User: The target is a VOC domain-containing protein from Sphingomonadales.

Target sequence: MQVKGISWVGVGTDAFQPTLDFFTTVLGLETKIVDPRGVAMLTVGDGQILELFGPGTGGRALTSPPVIAFEVDDVCAAHAELIAKGVEVIGDIGTWNGFEWLYFRGPDDHIYAVKKTPPPGWEETA

Starting antibody Fv, with heavy (HC) and light (LC) chains each numbered sequentially: VH: QVQLKQSGPGLVQPSQSLSITCTVSGFTSFKYQVHWVRQSPGKGLEWLGLIESGGKTRYSPAFISRLSISEDNSKSQVFFKMNSLQADDTAIYFCARKEPDPPLPNSDYWGQGTSVTVSS VL: DIVMTQSQKFMSTTVGDRVSITCKASQNVYLYLAWYQQKPGQSPKLLIYSALFRQTGVPDRFTGSGSGTDFTLTISNMQSEDLADYFCQQYNHYSPRTFGGGTKLEIK

Predicted starting complex, target first:
Amino acid sequence: MQVKGISWVGVGTDAFQPTLDFFTTVLGLETKIVDPRGVAMLTVGDGQILELFGPGTGGRALTSPPVIAFEVDDVCAAHAELIAKGVEVIGDIGTWNGFEWLYFRGPDDHIYAVKKTPPPGWEETA
Amino acid sequence: QVQLKQSGPGLVQPSQSLSITCTVSGFTSFKYQVHWVRQSPGKGLEWLGLIESGGKTRYSPAFISRLSISEDNSKSQVFFKMNSLQADDTAIYFCARKEPDPPLPNSDYWGQGTSVTVSS
Amino acid sequence: DIVMTQSQKFMSTTVGDRVSITCKASQNVYLYLAWYQQKPGQSPKLLIYSALFRQTGVPDRFTGSGSGTDFTLTISNMQSEDLADYFCQQYNHYSPRTFGGGTKLEIK
């Protein structure tokens, strides 16, 4: 696989609304999706995504500590390569709204991901 | 714990429509897919299509002309409708929910099935 | 469509034996292959995902192997509760999902 950069960070918190308010009002980040069940997707920089996970969401425990996703062109190929190299993958390839991702465990016992981001405009079909 | 419950008719006349409602409870992710699969003695298991959270659908090419999948998020319901049923559409119809994010790797939640007979 | 072929429709075995069920795809599906168990009157139950990995709660005696076009589900130390139909399913991201015809496991 060829890593093209860091495209996504997942952050779990028990203080969902105060943290979301901090990101938007203090850091000036733009929200793209806010789910009332306690998940938000914010854009950072040149279209990188910060995703915030509150209590009771599937991502809350996964992203404590925060999870960094590395952008790749082919998540399927990255999946096979990680397995061949003996890396512990976590779950299966996830897909949603043109996104593809795979979580894996590093040698430090932390969780990381590889991800493919769809072309700009993905939020209009969400 | 995620649970799927199906409702709908068991007997359908030829050329009529089949409608099944799949009600979902206990879910933990806003990112999901609900798949529809049928099972018949002659054709085995067949994937019919899916709806992704947000309303985006994909249909098997064999069924795309007569299949419609929709959702009502306020009621946690997914609706399956297939038109122009014929005798070879007699099968057990299943809904299945996939949640792509951990902590449940490759989640696998199935409804109980809806047995549908198309009388000749 | 990607055709999934399970060449053995029926397999007879005894408790304690090692059983291997094969599945062949008509084109490369990489690791996107699942194995399902189904008992009479029940919904399918996922055993193996991504060709290689056991779903939560599946006993260690079930193992998946293979990639690309040739896949195997192996049951070591066969138990009486393993009497069921077994289906492979490919879920390649860019293709309609398709199932194999199934293999019925019988204990004698």

All structures and binding outcomes here are computer predictions, not measurements.

Do HC K56->N and HC P102->S tend to improve or spoil binding?

Expert: They are predicted to improve it, and this variant becomes the parent sequence. In CDR-H2, HC N56 grazes target N97, where the lysine had no steady contact. In CDR-H3, HC S102 gives up the proline's packing on target L62, I90 and Y103 and only skims G58, while HC P103 takes over at L62. Some hydrogen bonds disappear too, so the contacts don't readily explain the gain.

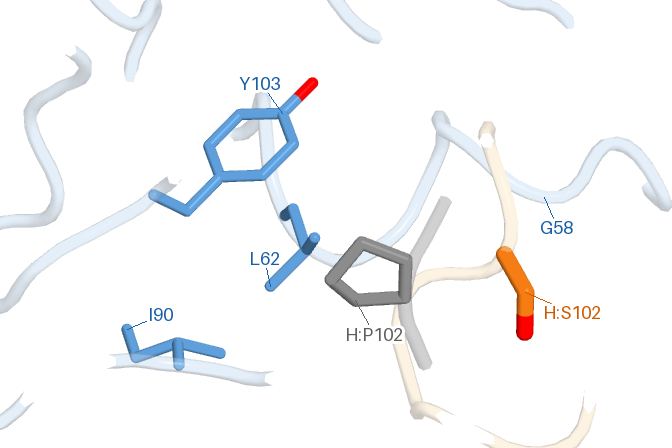
HC P102->S near target L62, I90 and Y103, with the old side chain gray, the new one orange and target residues blue. These views use one predicted model apiece and draw its polar contacts as dashes; the text counts only contacts that most of the models share.

User: With HC S102->R and LC F53->Y, does binding match, exceed or fall short of the parent sequence's?

Expert: It is predicted to fall far short. HC R102 just brushes target G58, as the serine did, and LC Y53 adds only faint contact with target I83 and V89. Such small changes leave the loss unexplained.

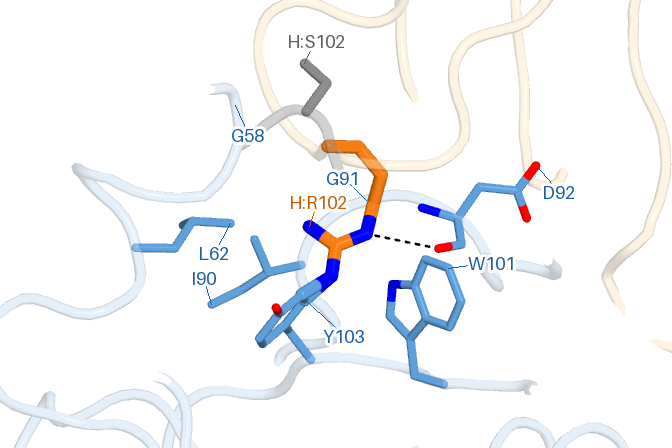
HC S102->R near target G58, L62 and Y103.

User: Predict the effect of HC D101->N, HC P105->A, LC Y91->R and LC H93->P on complex formation.

Expert: It is predicted to be strongly disfavoured. HC N101 removes a negative charge near target E51 but hardly meets W101 and Y103, and HC A105 loses a light touch on target D92. LC R91 replaces the tyrosine's hydrogen bond and packing on target D92 with a salt bridge. LC P93 lies on target T95 instead of C76 and I93. The lost light-chain packing may outweigh the improved charge pairing.

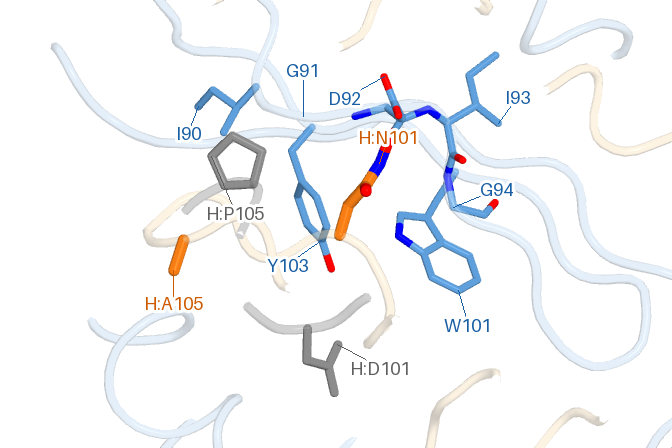
HC D101->N and HC P105->A near target D92, W101 and Y103, with the old binder laid onto the new pose.

User: Quick check on HC K31->Y, HC S53->T, HC P105->G and LC L52->I: gain, loss or wash?

Expert: A predicted gain, and all are carried forward. In CDR-H1, HC K31 had a salt bridge to target E51 and packed on W96. HC Y31 hydrogen-bonds to target E51 and packs against it, F53, W96 and W101. A tyrosine plausibly suits this aromatic pocket with an acid in it.

HC T53 bonds to target W96 through its backbone, while HC G105 and LC I52 only graze target G91 and I83, respectively. The pose also shifts, with hydrogen bonds forming from HC N56 to target N97 and from HC D101 to target W101, so no single mutation can take the credit.

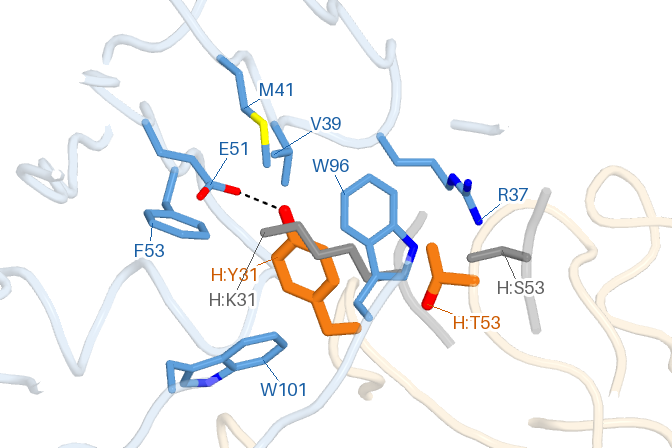
HC K31->Y and HC S53->T near target E51, F53, W96 and W101.

User: Does binding survive HC F30->L and LC L31->M intact?

Expert: No, it is predicted to weaken sharply. HC F30 spreads over target D35, R37, V39 and T57, whereas leucine reaches only D35 and V39. LC M31 extends its packing from target A80 to H79 and I83, apparently too little to make up for the lost ring.

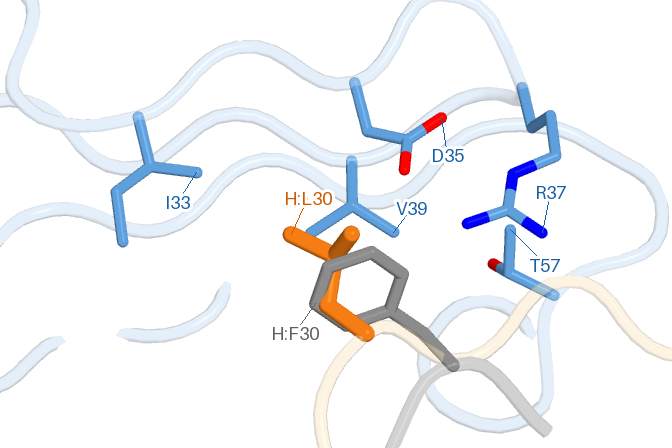
HC F30->L near target D35, R37, V39 and T57.

User: Do HC T53->S, HC P100->G, HC D101->N and LC Y94->D help or hurt?

Expert: They are predicted to hurt badly. HC S53 adds a hydrogen bond to target W96, but HC G100 loses the proline's packing on target G94. HC N101 leaves target L62 and Y103 for the I90 to D92 stretch, perhaps because glycine loosens the loop. LC D94 loses the tyrosine's hydrogen bond and packing on target E100, which an acid would tend to repel.

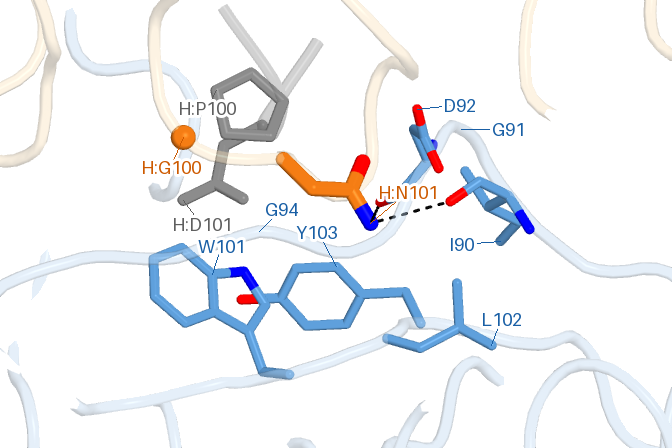
HC D101->N and HC P100->G near target D92, G94, W101 and Y103.

User: How do HC T28->D, HC F30->Y, HC Y31->F and HC D101->F compare with the parent sequence?

Expert: Far below it in predicted binding. HC D28 gains a backbone hydrogen bond with target G58, but HC Y30 keeps only target D35 from the phenylalanine's patch. HC F31 has no hydroxyl for target E51 and trades F53 and W101 for M41. HC F101 still packs on target W101, without the aspartate's hydrogen bond or its contact with L62 and Y103. These sites may need polar groups as well as bulk.

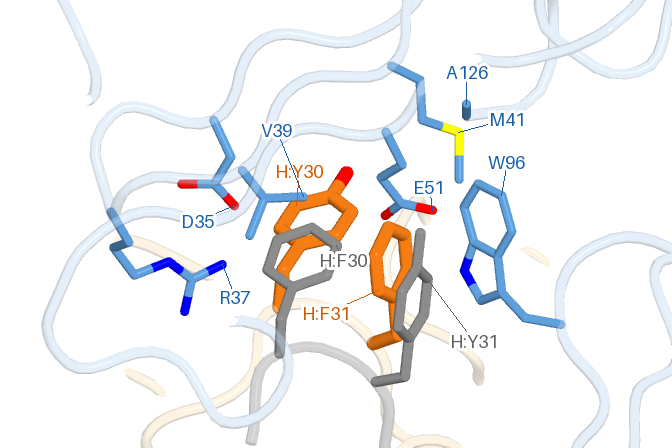
HC Y31->F and HC F30->Y near target D35, M41, E51 and W96.

User: What do HC Y31->L, HC E52->D and LC L31->Y do to complex formation?

Expert: It is predicted to be heavily disfavoured, with no reliable pose to read new contacts from. Leucine lacks the ring and hydroxyl HC Y31 uses around target E51. A shorter acid at HC 52 might miss target W96 and the N97 backbone, and tyrosine at LC 31 might crowd target A80.

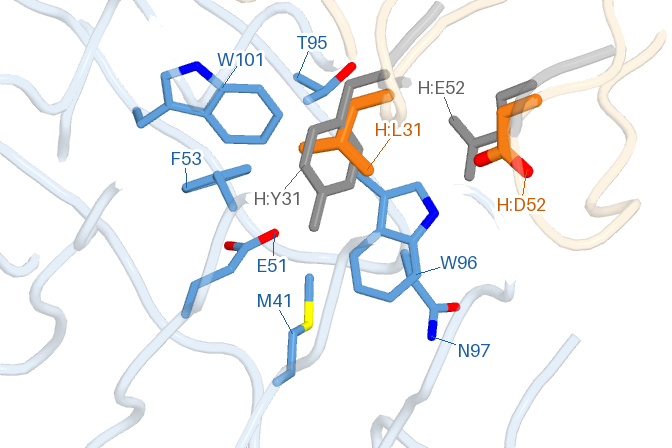
HC Y31->L and HC E52->D near target E51, W96 and N97.

User: HC D101->H, HC P103->V, HC G105->N and LC Y91->E: gain, loss or wash?

Expert: A large predicted loss, and the binder cannot be placed with confidence. The heavy-chain mutations alter CDR-H3 where it meets target W101, A61 and G91. LC E91 puts an acid where tyrosine bonded to target D92, making repulsion one possible cause.

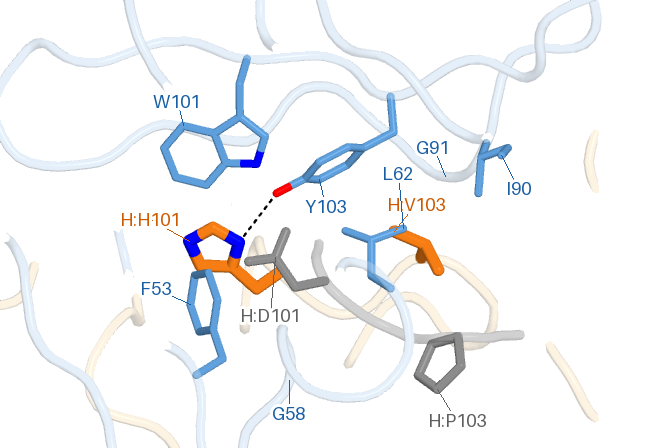
HC D101->H and HC P103->V near target L62, W101 and Y103.

User: Does binding hold up under HC Y31->H, HC G54->L and HC P100->F?

Expert: No, it is predicted to weaken. HC H31 keeps the hydrogen bond to target E51 but stops packing on it and on F53. HC L54 gains contact with target I33 and W96, and HC F100 adds target W101 to the proline's G94. The smaller ring at HC 31 may cost more than the additions return, though their effects can't be separated.

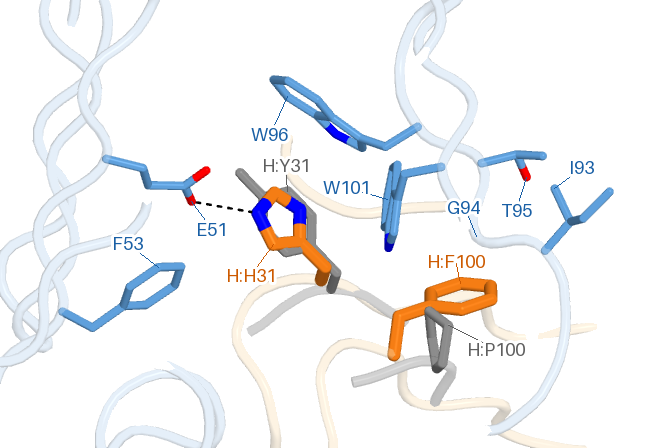
HC Y31->H and HC P100->F near target E51, F53, G94 and W101.

User: Do HC F30->L, HC E52->G, HC N56->Q and LC L31->T improve or spoil binding?

Expert: They are predicted to spoil it severely, and no dependable pose emerges. Leucine again replaces the HC F30 ring, and glycine removes the side chain lying on target W96. The other mutations disturb HC N56's bond to target N97 and LC L31's packing on target A80. Any of these could contribute.

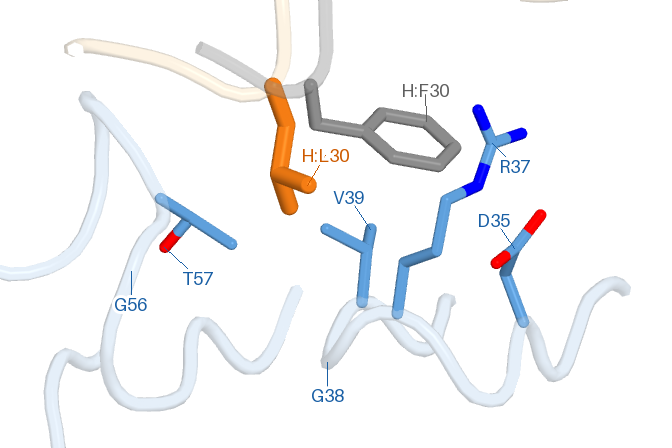
HC F30->L near target D35, R37 and V39, with the variant laid onto the earlier design's pose.

User: Where do HC Y31->E, LC S50->Y and LC Y94->W stand against the parent sequence?

Expert: Far behind in predicted binding, with the pose too uncertain to inspect. HC E31 would bring an acid up to target E51. LC S50 and LC Y94 hydrogen-bond to target D92 and E100, respectively, and bulkier replacements may not fit those geometries.

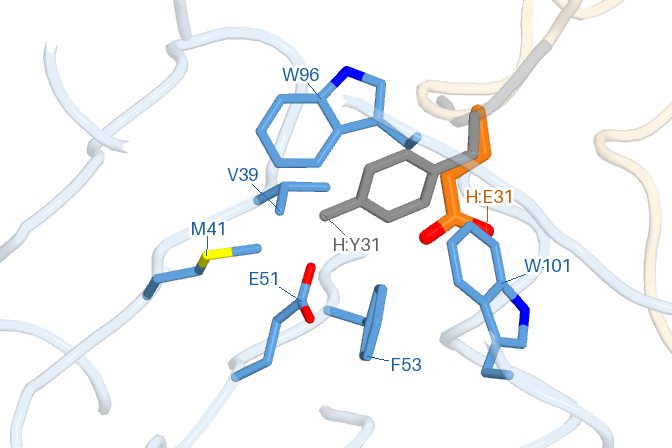
HC Y31->E near target E51, F53 and W96, with the variant laid onto the earlier design's pose.

User: Predict how LC Y49->R, LC S50->T and LC Y91->I affect complex formation.

Expert: It is predicted to be much less favourable. All these positions face target D92. At framework position LC 49, arginine gains a salt bridge to it but loses the tyrosine's packing on target G91. LC T50 keeps its hydrogen bond and adds target H79, while LC I91 has no steady contact. As with LC Y91->R, a salt bridge seems not to make up for losing tyrosine here.

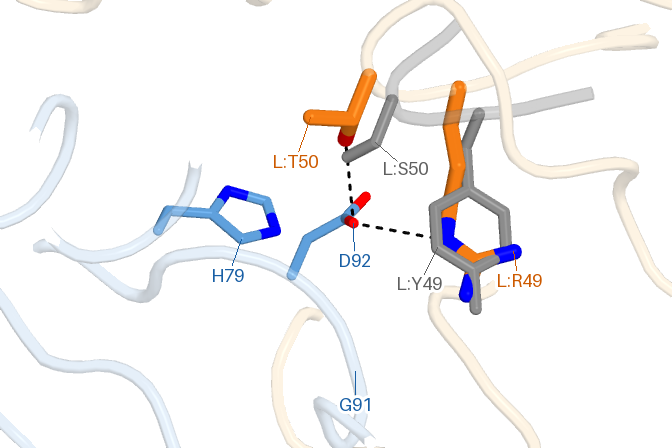
LC Y49->R and LC S50->T near target H79, G91 and D92.

User: HC P100->F, HC D101->N and LC Y30->R: gain, loss or wash?

Expert: A predicted gain, giving a new parent sequence. HC F100 packs on target W101 as well as G94. HC N101 keeps the aspartate's packing and its hydrogen bond to target W101, and adds one to Y103. In CDR-L1, LC R30 forms a salt bridge with target D74 and packs on C76, where tyrosine had no steady contact. HC K98 also pairs with target D92.

Both heavy-chain mutations appeared in earlier losing rounds, so their value may depend on the accompanying changes, or the arginine may supply much of the gain.

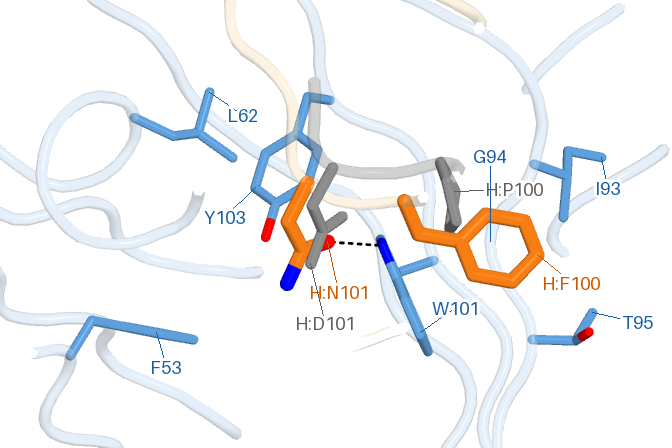
HC D101->N and HC P100->F near target G94, W101 and Y103.

User: Does binding survive HC P103->G, LC Y32->L and LC H93->S intact?

Expert: No, predicted binding drops. HC G103 retains only a trace of the proline's already light contact, at target L62. LC L32 keeps target C76 but loses I93. LC S93 trades packing on target T95 for a hydrogen bond to E100, while LC Y94 loses its own bond there. The smaller side chains probably cover less of the surface.

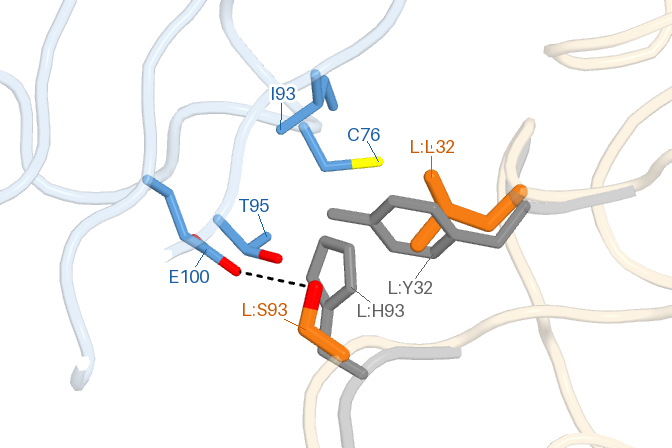
LC Y32->L and LC H93->S near target C76, I93, T95 and E100.

User: Do HC E52->D, HC S102->G and LC Y94->R help or hurt?

Expert: They are predicted to hurt greatly. The shorter HC D52 scarcely reaches target W96 and loses the bond to the N97 backbone. HC G102 picks up faint contact with target I90 and Y103, and LC R94 turns a hydrogen bond with target E100 into a salt bridge. CDR-H1 also loses its hydrogen bonds to the backbone of target T57 and G58, suggesting a wider disturbance. The parent sequence stays.

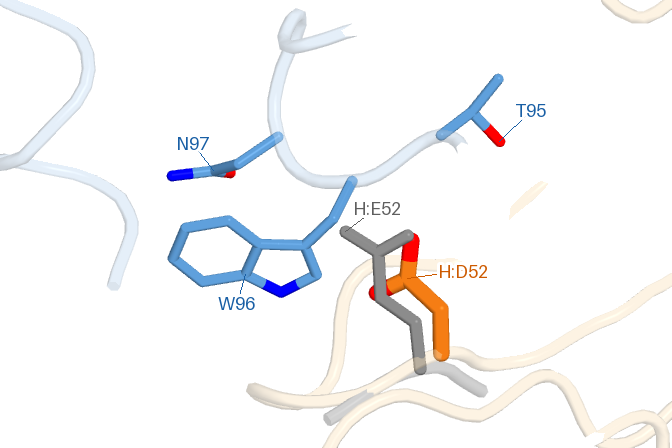
HC E52->D near target T95, W96 and N97.

User: Which design is best overall, and what does this target want?

Expert: The best comes from round 14, with far better predicted binding than the start and a confidently modelled interface. It carries HC K31->Y, S53->T, K56->N, P100->F, D101->N, P102->S and P105->G, plus LC Y30->R and L52->I.

Its sequence: VH: QVQLKQSGPGLVQPSQSLSITCTVSGFTSFYYQVHWVRQSPGKGLEWLGLIETGGNTRYSPAFISRLSISEDNSKSQVFFKMNSLQADDTAIYFCARKEFNSPLGNSDYWGQGTSVTVSS VL: DIVMTQSQKFMSTTVGDRVSITCKASQNVRLYLAWYQQKPGQSPKLLIYSAIFRQTGVPDRFTGSGSGTDFTLTISNMQSEDLADYFCQQYNHYSPRTFGGGTKLEIK

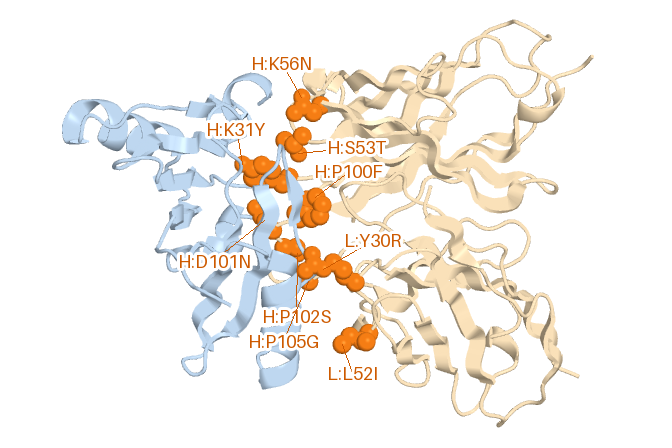
The final complex, with the target pale blue, the binder pale orange and side chains that differ from the start as orange spheres.

Mutations always came in groups, so preferences at single positions are inferences. On the heavy chain, the predictions favour phenylalanine at HC 30 across target D35, R37, V39 and T57, and tyrosine at HC 31 to bond with target E51 while packing on F53 and W96. They favour glutamate's reach at HC 52 and asparagine at HC 56 for the target's W96 and N97, with an aromatic HC 100 and a small polar HC 101 around target W101 and Y103.

On the light chain, they favour LC Y49, S50 and Y91 around target D92, a positive LC 30 beside target D74, and LC Y94's hydroxyl at target E100. LC L31, Y32, I52 and F53 supply packing along the target helix from C76 to I83.

The predictions argue against shrinking the contacting rings, shortening HC E52, placing acids opposite target E51, D92 or E100, and giving up a tyrosine that already contacts the target for the sake of a salt bridge.